Researcher: The target is a CHP1784-containing protein from Cyanophyceae, possibly just one domain of it.

Target sequence: MKTDTIFYRLFQSFPSIFFELIQFPATEANSYCFDSVEIKQLSFRIDGVFLPKNNNLNTPIYFCKVQFQKDDNFYGRFFAEIFLYLSKTNLTNDWRGVIIYPNRQVEGRQEGREEGRLDKALETVPRLLALGLTVEQVAEALELDIEQVRNIQKKEGF

Starting minibinder: LESLFDEIILIDYKRKDDGSPPELRVRSRRSDGTVSRASAYIDDDGRVVVLSMDADLADIIAAFSAPYQ

Modeller: Everything said here about structures and binding is computed rather than measured.

Researcher: What does Pro67Ala do in the binder's helix?

Modeller: It is predicted to improve binding, and becomes the running best. Pro67 has no lasting target contact, whereas Ala67 rests against target Phe83, and binder Phe64 now reaches target Phe83 and Trp95. Proline lacks a backbone NH for helical hydrogen bonding, so alanine may let the helix settle against these aromatic rings.

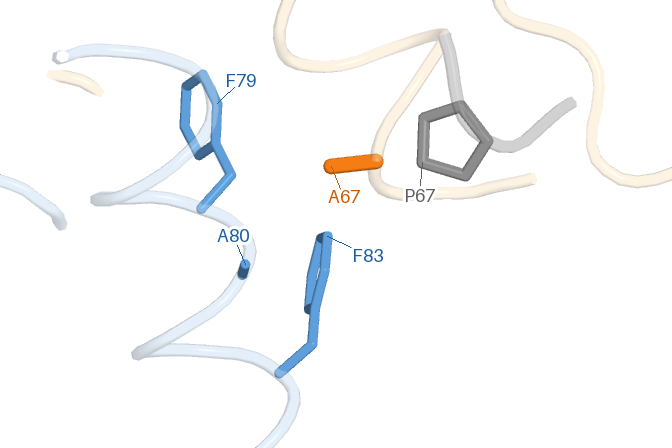
Pro67Ala near target Phe79, Ala80 and Phe83, with the old binder laid onto the new pose; close-ups show old side chains gray, new ones orange and target residues blue. Each close-up shows one of several predicted models, with close polar atoms joined by dashes; the text follows the consensus of the predictions, so the two can differ.

Researcher: And Glu7Leu, in the first strand?

Modeller: Predicted affinity is far lower. Glu7 forms a salt bridge with target Lys70, and both lies against and shares a backbone hydrogen bond with target Tyr101. With leucine the model cannot place the binder reliably. The missing negative charge is a plausible cause.

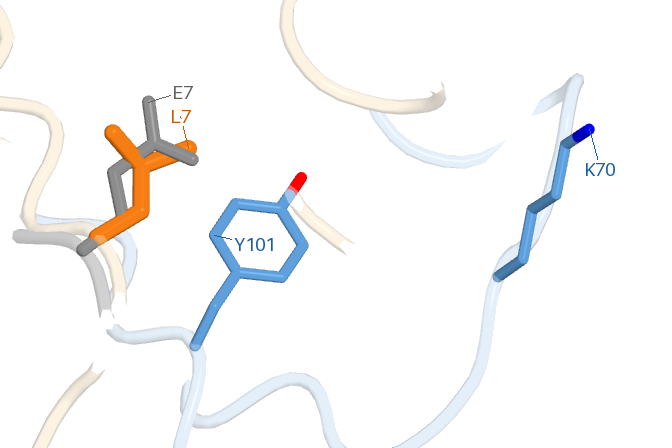
Glu7Leu beside target Lys70 and Tyr101.

Researcher: What about Ile11His, further along that strand?

Modeller: That variant scores far below the running best. Ile11 nestles among target Phe78, Phe79, Trp95 and Gly97. Histidine keeps the backbone pairing with Gly97, adds a hydrogen bond to it and touches target Ile99, but loses Phe78 and Trp95. A polar ring seems a poor substitute for a branched hydrocarbon in this greasy pocket.

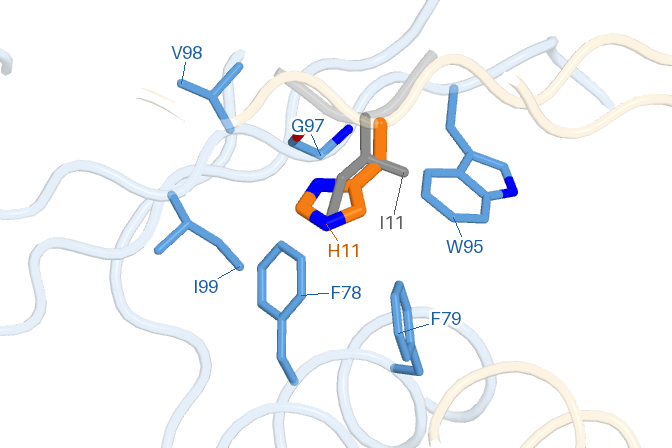
Ile11His among target Phe78, Phe79, Trp95, Gly97 and Ile99.

Researcher: How do Glu7Met, Leu10Phe, Arg15Trp and Phe64His fare together?

Modeller: By the model, this variant is much less likely to bind. Met7 stays paired with target Tyr101 but has no bridge to Lys70. Trp15 gives up arginine's hydrogen bonds to the backbone of target Thr92 and Asn93, and His64 retains only target Phe79 from its aromatic partners. Phe10 does add contact with target Ile22 and Val98, but no mutation's share can be separated out.

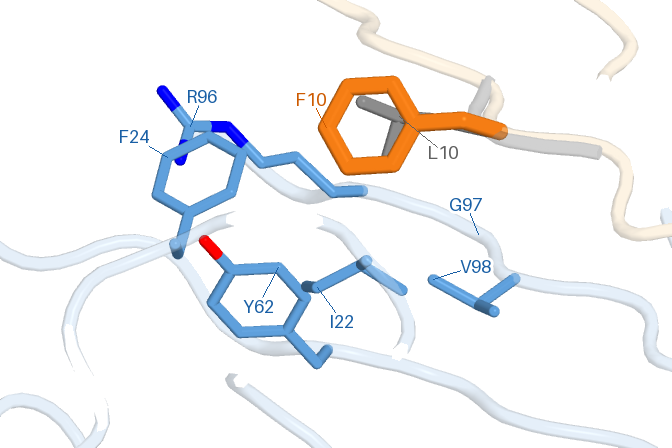
Leu10Phe near target Ile22, Phe24, Arg96 and Val98.

Researcher: Take Arg29Gln, Ile60Met, Phe64His and Tyr68Phe.

Modeller: The set is predicted to impair binding severely. In the second strand, Arg29 hydrogen-bonds to the backbone of target Leu21 and leans on Gln23; the shorter glutamine only grazes Gln23. His64 again loses target Phe83 and Trp95. Met60 still meets target Tyr75 and Phe79, and Phe68 still meets Phe83, so suspicion falls mainly on positions 29 and 64.

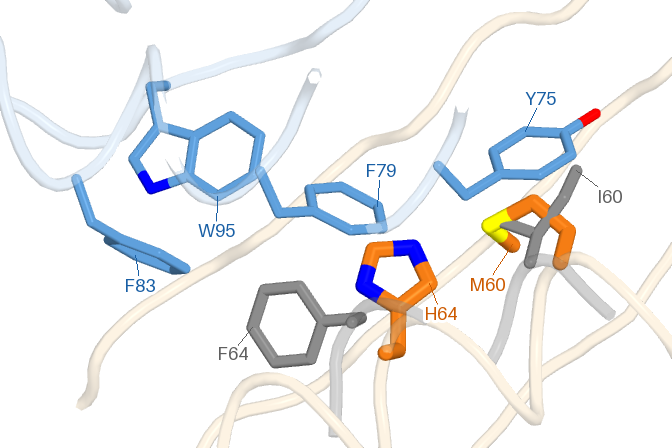
Phe64His and Ile60Met with target Tyr75, Phe79, Phe83 and Trp95.

Researcher: What happens with Glu7Ile?

Modeller: It scores far below the running best, and no dependable binding pose emerges. Isoleucine generally suits strands, but like leucine and methionine it cannot replace glutamate's salt bridge to target Lys70. That suggests charge matters more here than strand preference.

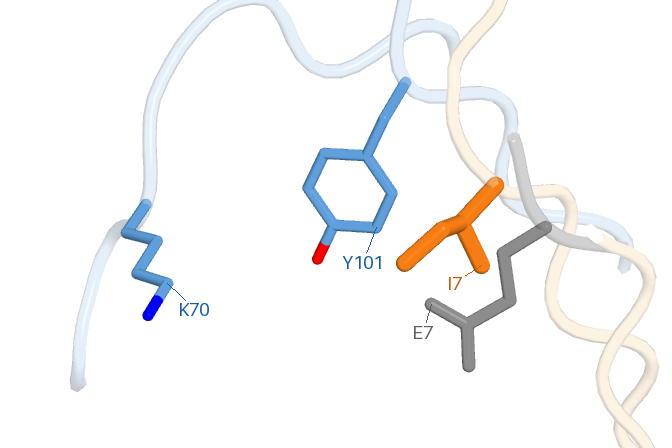
Glu7Ile beside target Lys70 and Tyr101.

Researcher: And Arg29Ala alone?

Modeller: Predicted affinity drops steeply, and the binder's placement becomes uncertain. A methyl group can offer neither arginine's hydrogen bond to target Leu21 nor its reach to Gln23. This lone mutation suggests that the long side chain is an anchor, consistent with the earlier Gln29 variant.

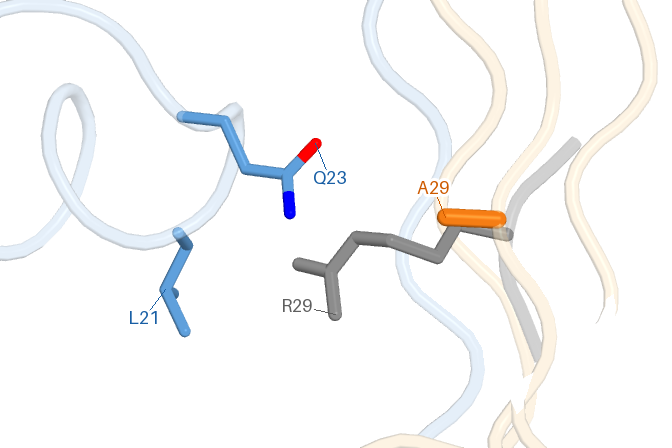
Arg29Ala near target Leu21 and Gln23, with the variant laid onto the earlier design's pose.

Researcher: Suppose we combine Leu4Tyr, Glu7Ala, Ile9Phe and Arg29Gln.

Modeller: The model rates that as far less likely to bind, and finds no trustworthy pose. In the running best, Leu4 lies against target Arg127 and Leu131, and Ile9 against target Tyr75 and Tyr101. Both become bulkier, while Glu7 and Arg29 are replaced too. Losing those two apparent anchors could suffice, so we learn little about the new rings.

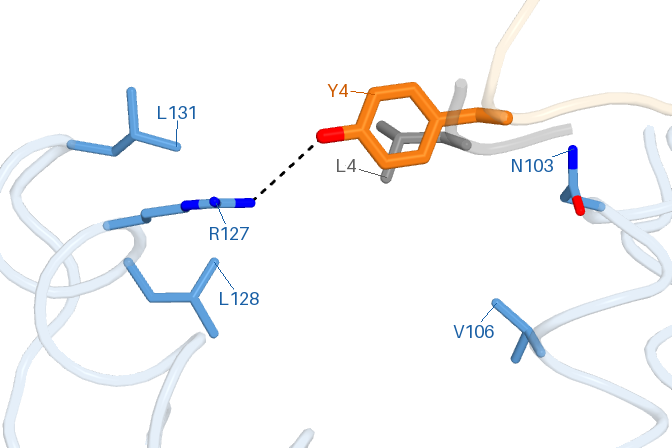
Leu4Tyr near target Asn103, Val106, Arg127, Leu128 and Leu131.

Researcher: What of Leu1Val, Phe5Ile, Glu7Val and Arg15Gln?

Modeller: Together they score far below the running best. There is no reliable pose from which to read new contacts. Smaller side chains replace Leu1, which touches target Leu21 and Leu131, and Phe5, which sits among target Phe7, Leu21, Ile100 and Pro102. Arg15, a hydrogen-bond donor to target Thr92 and Asn93, is shortened too. Removing Glu7's charge might alone account for the result.

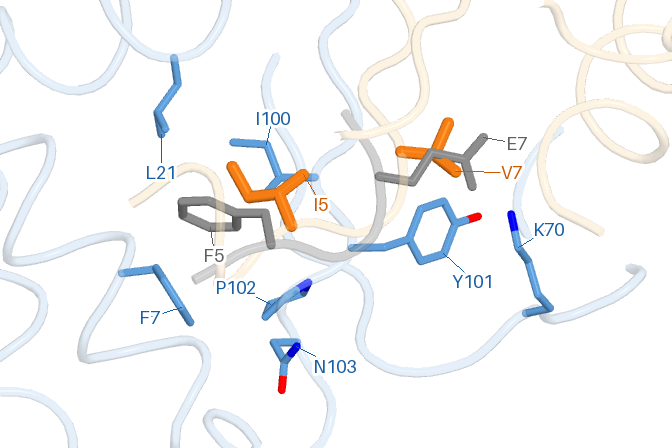
Phe5Ile and Glu7Val near target Phe7, Leu21, Lys70, Ile100 and Tyr101, with the variant laid onto the earlier design's pose.

Researcher: How about Asp12Met with Arg25Ser?

Modeller: Predicted affinity is higher, so both are carried into the new running best. Met12 lies against target Arg96 as aspartate does, but without the salt bridge, and position 25 has no persistent target contact either way. The contacts don't explain the gain, and neither mutation can claim it alone. This particular salt bridge appears dispensable.

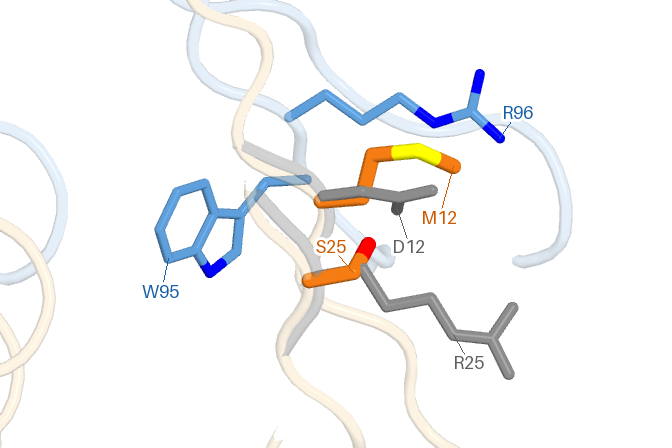
Asp12Met and Arg25Ser, with target Trp95 and Arg96.

Researcher: What does Ile8Leu change?

Modeller: It scores about level with the running best and is not kept. Leucine preserves isoleucine's contacts with target Leu21 and Ile100 and adds Val98, while binder Phe5 slips away from target Phe7, Ile100 and Pro102. This hydrophobic patch seems to accept either shape.

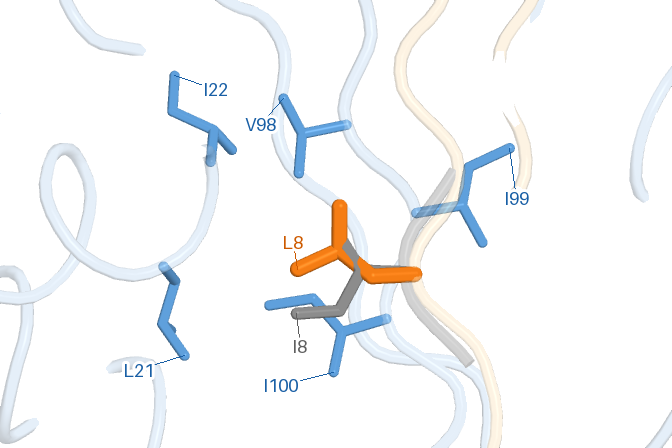
Ile8Leu among target Leu21, Ile22, Val98, Ile99 and Ile100.

Researcher: And Tyr13Phe with Lys14Arg?

Modeller: Predicted affinity is essentially unchanged, so the running best stands. Phe13, like tyrosine, lies against target Trp95 and pairs with its backbone, suggesting the hydroxyl adds little. Arg14 keeps both lysine's positive charge and its contact with target Asp94.

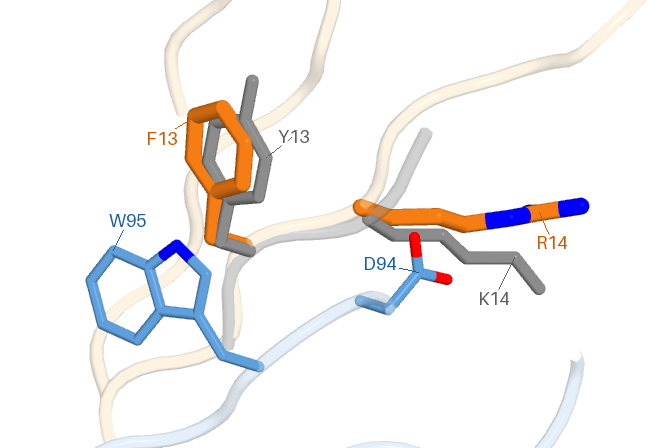
Tyr13Phe and Lys14Arg beside target Asp94 and Trp95.

Researcher: What about Ile9Phe with Lys14Glu?

Modeller: This pair is predicted to impair binding. Phe9 keeps the backbone hydrogen bond to target Ile99, but trades contact with Tyr75 for Ile99 and Tyr101. Glu14 hardly reaches target Asp94, which would be expected to repel it. Either change could be responsible.

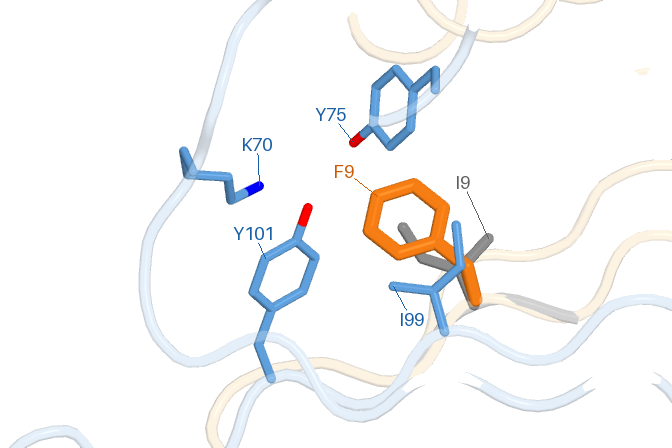
Ile9Phe near target Lys70, Tyr75, Ile99 and Tyr101.

Researcher: Consider Leu1Trp, Leu4Phe, Phe5Glu and Phe64Met.

Modeller: That variant is less likely to bind, by the model. Trp1 leaves target Leu21 and Leu131 for Arg127, and Phe4 swaps target Val106 and Leu131 for Phe7 and Thr124. Glu5 merely brushes the hydrophobic patch that phenylalanine fills, and Met64 loses target Phe83. Poorer hydrophobic packing is a reasonable reading, though no single mutation is isolated.

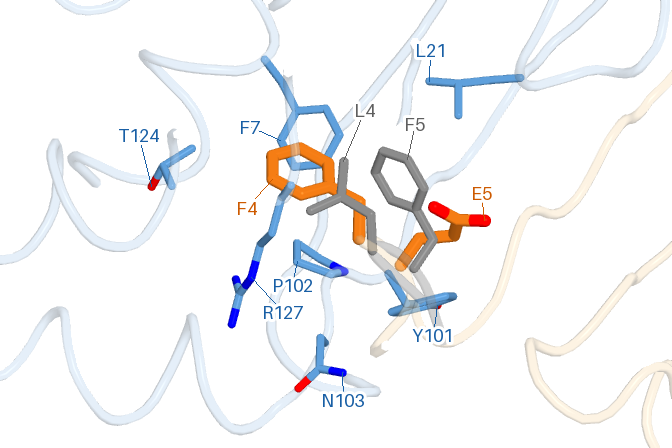
Leu4Phe and Phe5Glu near target Phe7, Leu21, Pro102, Thr124 and Arg127.

Researcher: What does Ala67Phe do?

Modeller: It lowers predicted affinity. The ring keeps alanine's contacts with target Phe79 and Phe83 and adds Ala80, but distant binder residues Leu1, Leu4 and Phe5 lose contact with target Leu131, Val106 and Phe7, respectively. The extra bulk may nudge the whole binder out of its fit.

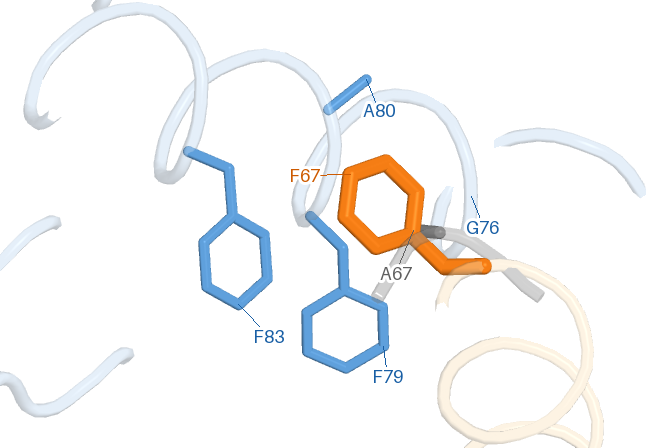
Ala67Phe against target Gly76, Phe79, Ala80 and Phe83.

Researcher: And Ile8Leu, Arg15Lys, Asp17Ser and Ser28Val together?

Modeller: They score above the running best, and all are carried forward. Leu8 adds target Ile22 and Val98 to its Leu21 and Ile100 contacts. Lys15 keeps the backbone hydrogen bond to target Asp94 and makes one to the backbone of Thr92, which Arg15 lacks in the preceding running best. Positions 17 and 28 have no stable target contact before or after. Since Ile8Leu alone is neutral, the gain probably involves the other mutations.

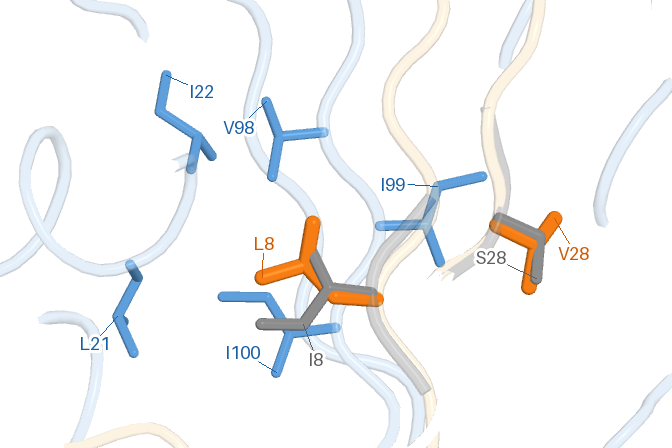
Ile8Leu and Ser28Val, with target Leu21, Ile22, Val98 and Ile100.

Researcher: What about Glu2Ser?

Modeller: The variant is about as likely to bind, by the model, and is not adopted. Glu2 only skims target Gln23, and serine makes no regular contact, so this loop position seems to contribute little.

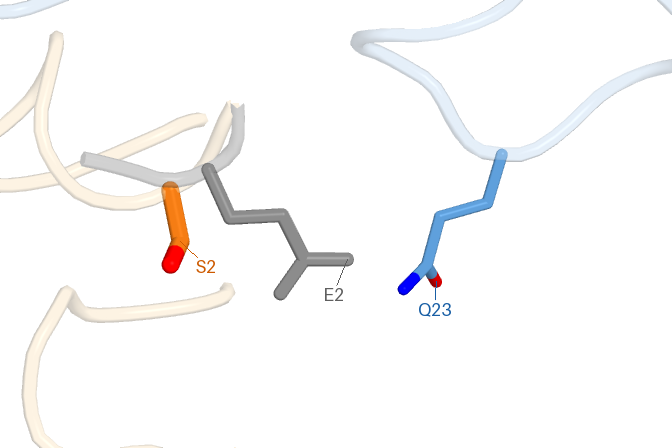
Glu2Ser near target Gln23.

Researcher: Which design is best overall?

Modeller: The one carrying Ile8Leu, Asp12Met, Arg15Lys, Asp17Ser, Arg25Ser, Ser28Val and Pro67Ala. It scores far above the starting design, and the model is confident in its interface.

Final sequence: LESLFDELILIMYKKKSDGSPPELSVRVRRSDGTVSRASAYIDDDGRVVVLSMDADLADIIAAFSAAYQ

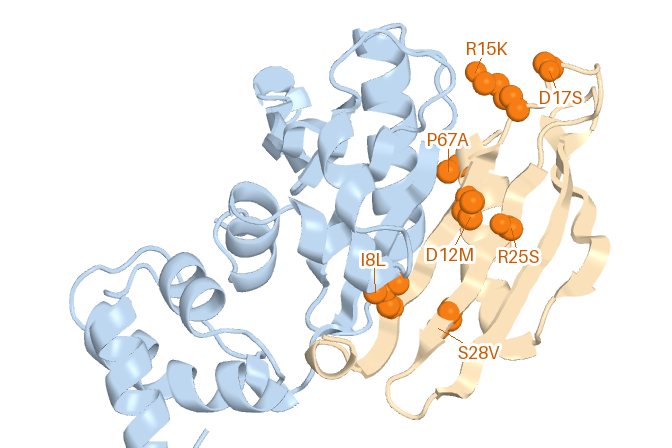
The whole final complex, with the target pale blue, the binder pale orange and side chains that differ from the start as orange spheres.

Researcher: So what does this target want from a binder?

Modeller: The predictions favor a strand that pairs its backbone with target Trp95, Gly97, Ile99 and Tyr101, using binder positions 13, 11, 9, 7 and 6. Along it, they favor glutamate at 7 for target Lys70, isoleucine or leucine at 8, isoleucine at 11 and an aromatic ring at 13. From the neighboring strand, Arg29 should reach target Leu21 and Gln23. On the helix, Ile60, Ala63, Phe64 and a small Ala67 cover target Tyr75, Phe79 and Phe83.

With less certainty, since these positions change only in combinations, they favor Ile9, hydrophobic residues at 4 and 5, and positive side chains at 14 and 15 near target Asp94.

The predictions argue against hydrophobic replacements for Glu7, shortening Arg29, histidine at 11 and probably 64, and proline or phenylalanine at 67. An added contact is not enough in itself, and seems to help only when the rest of the interface stays seated.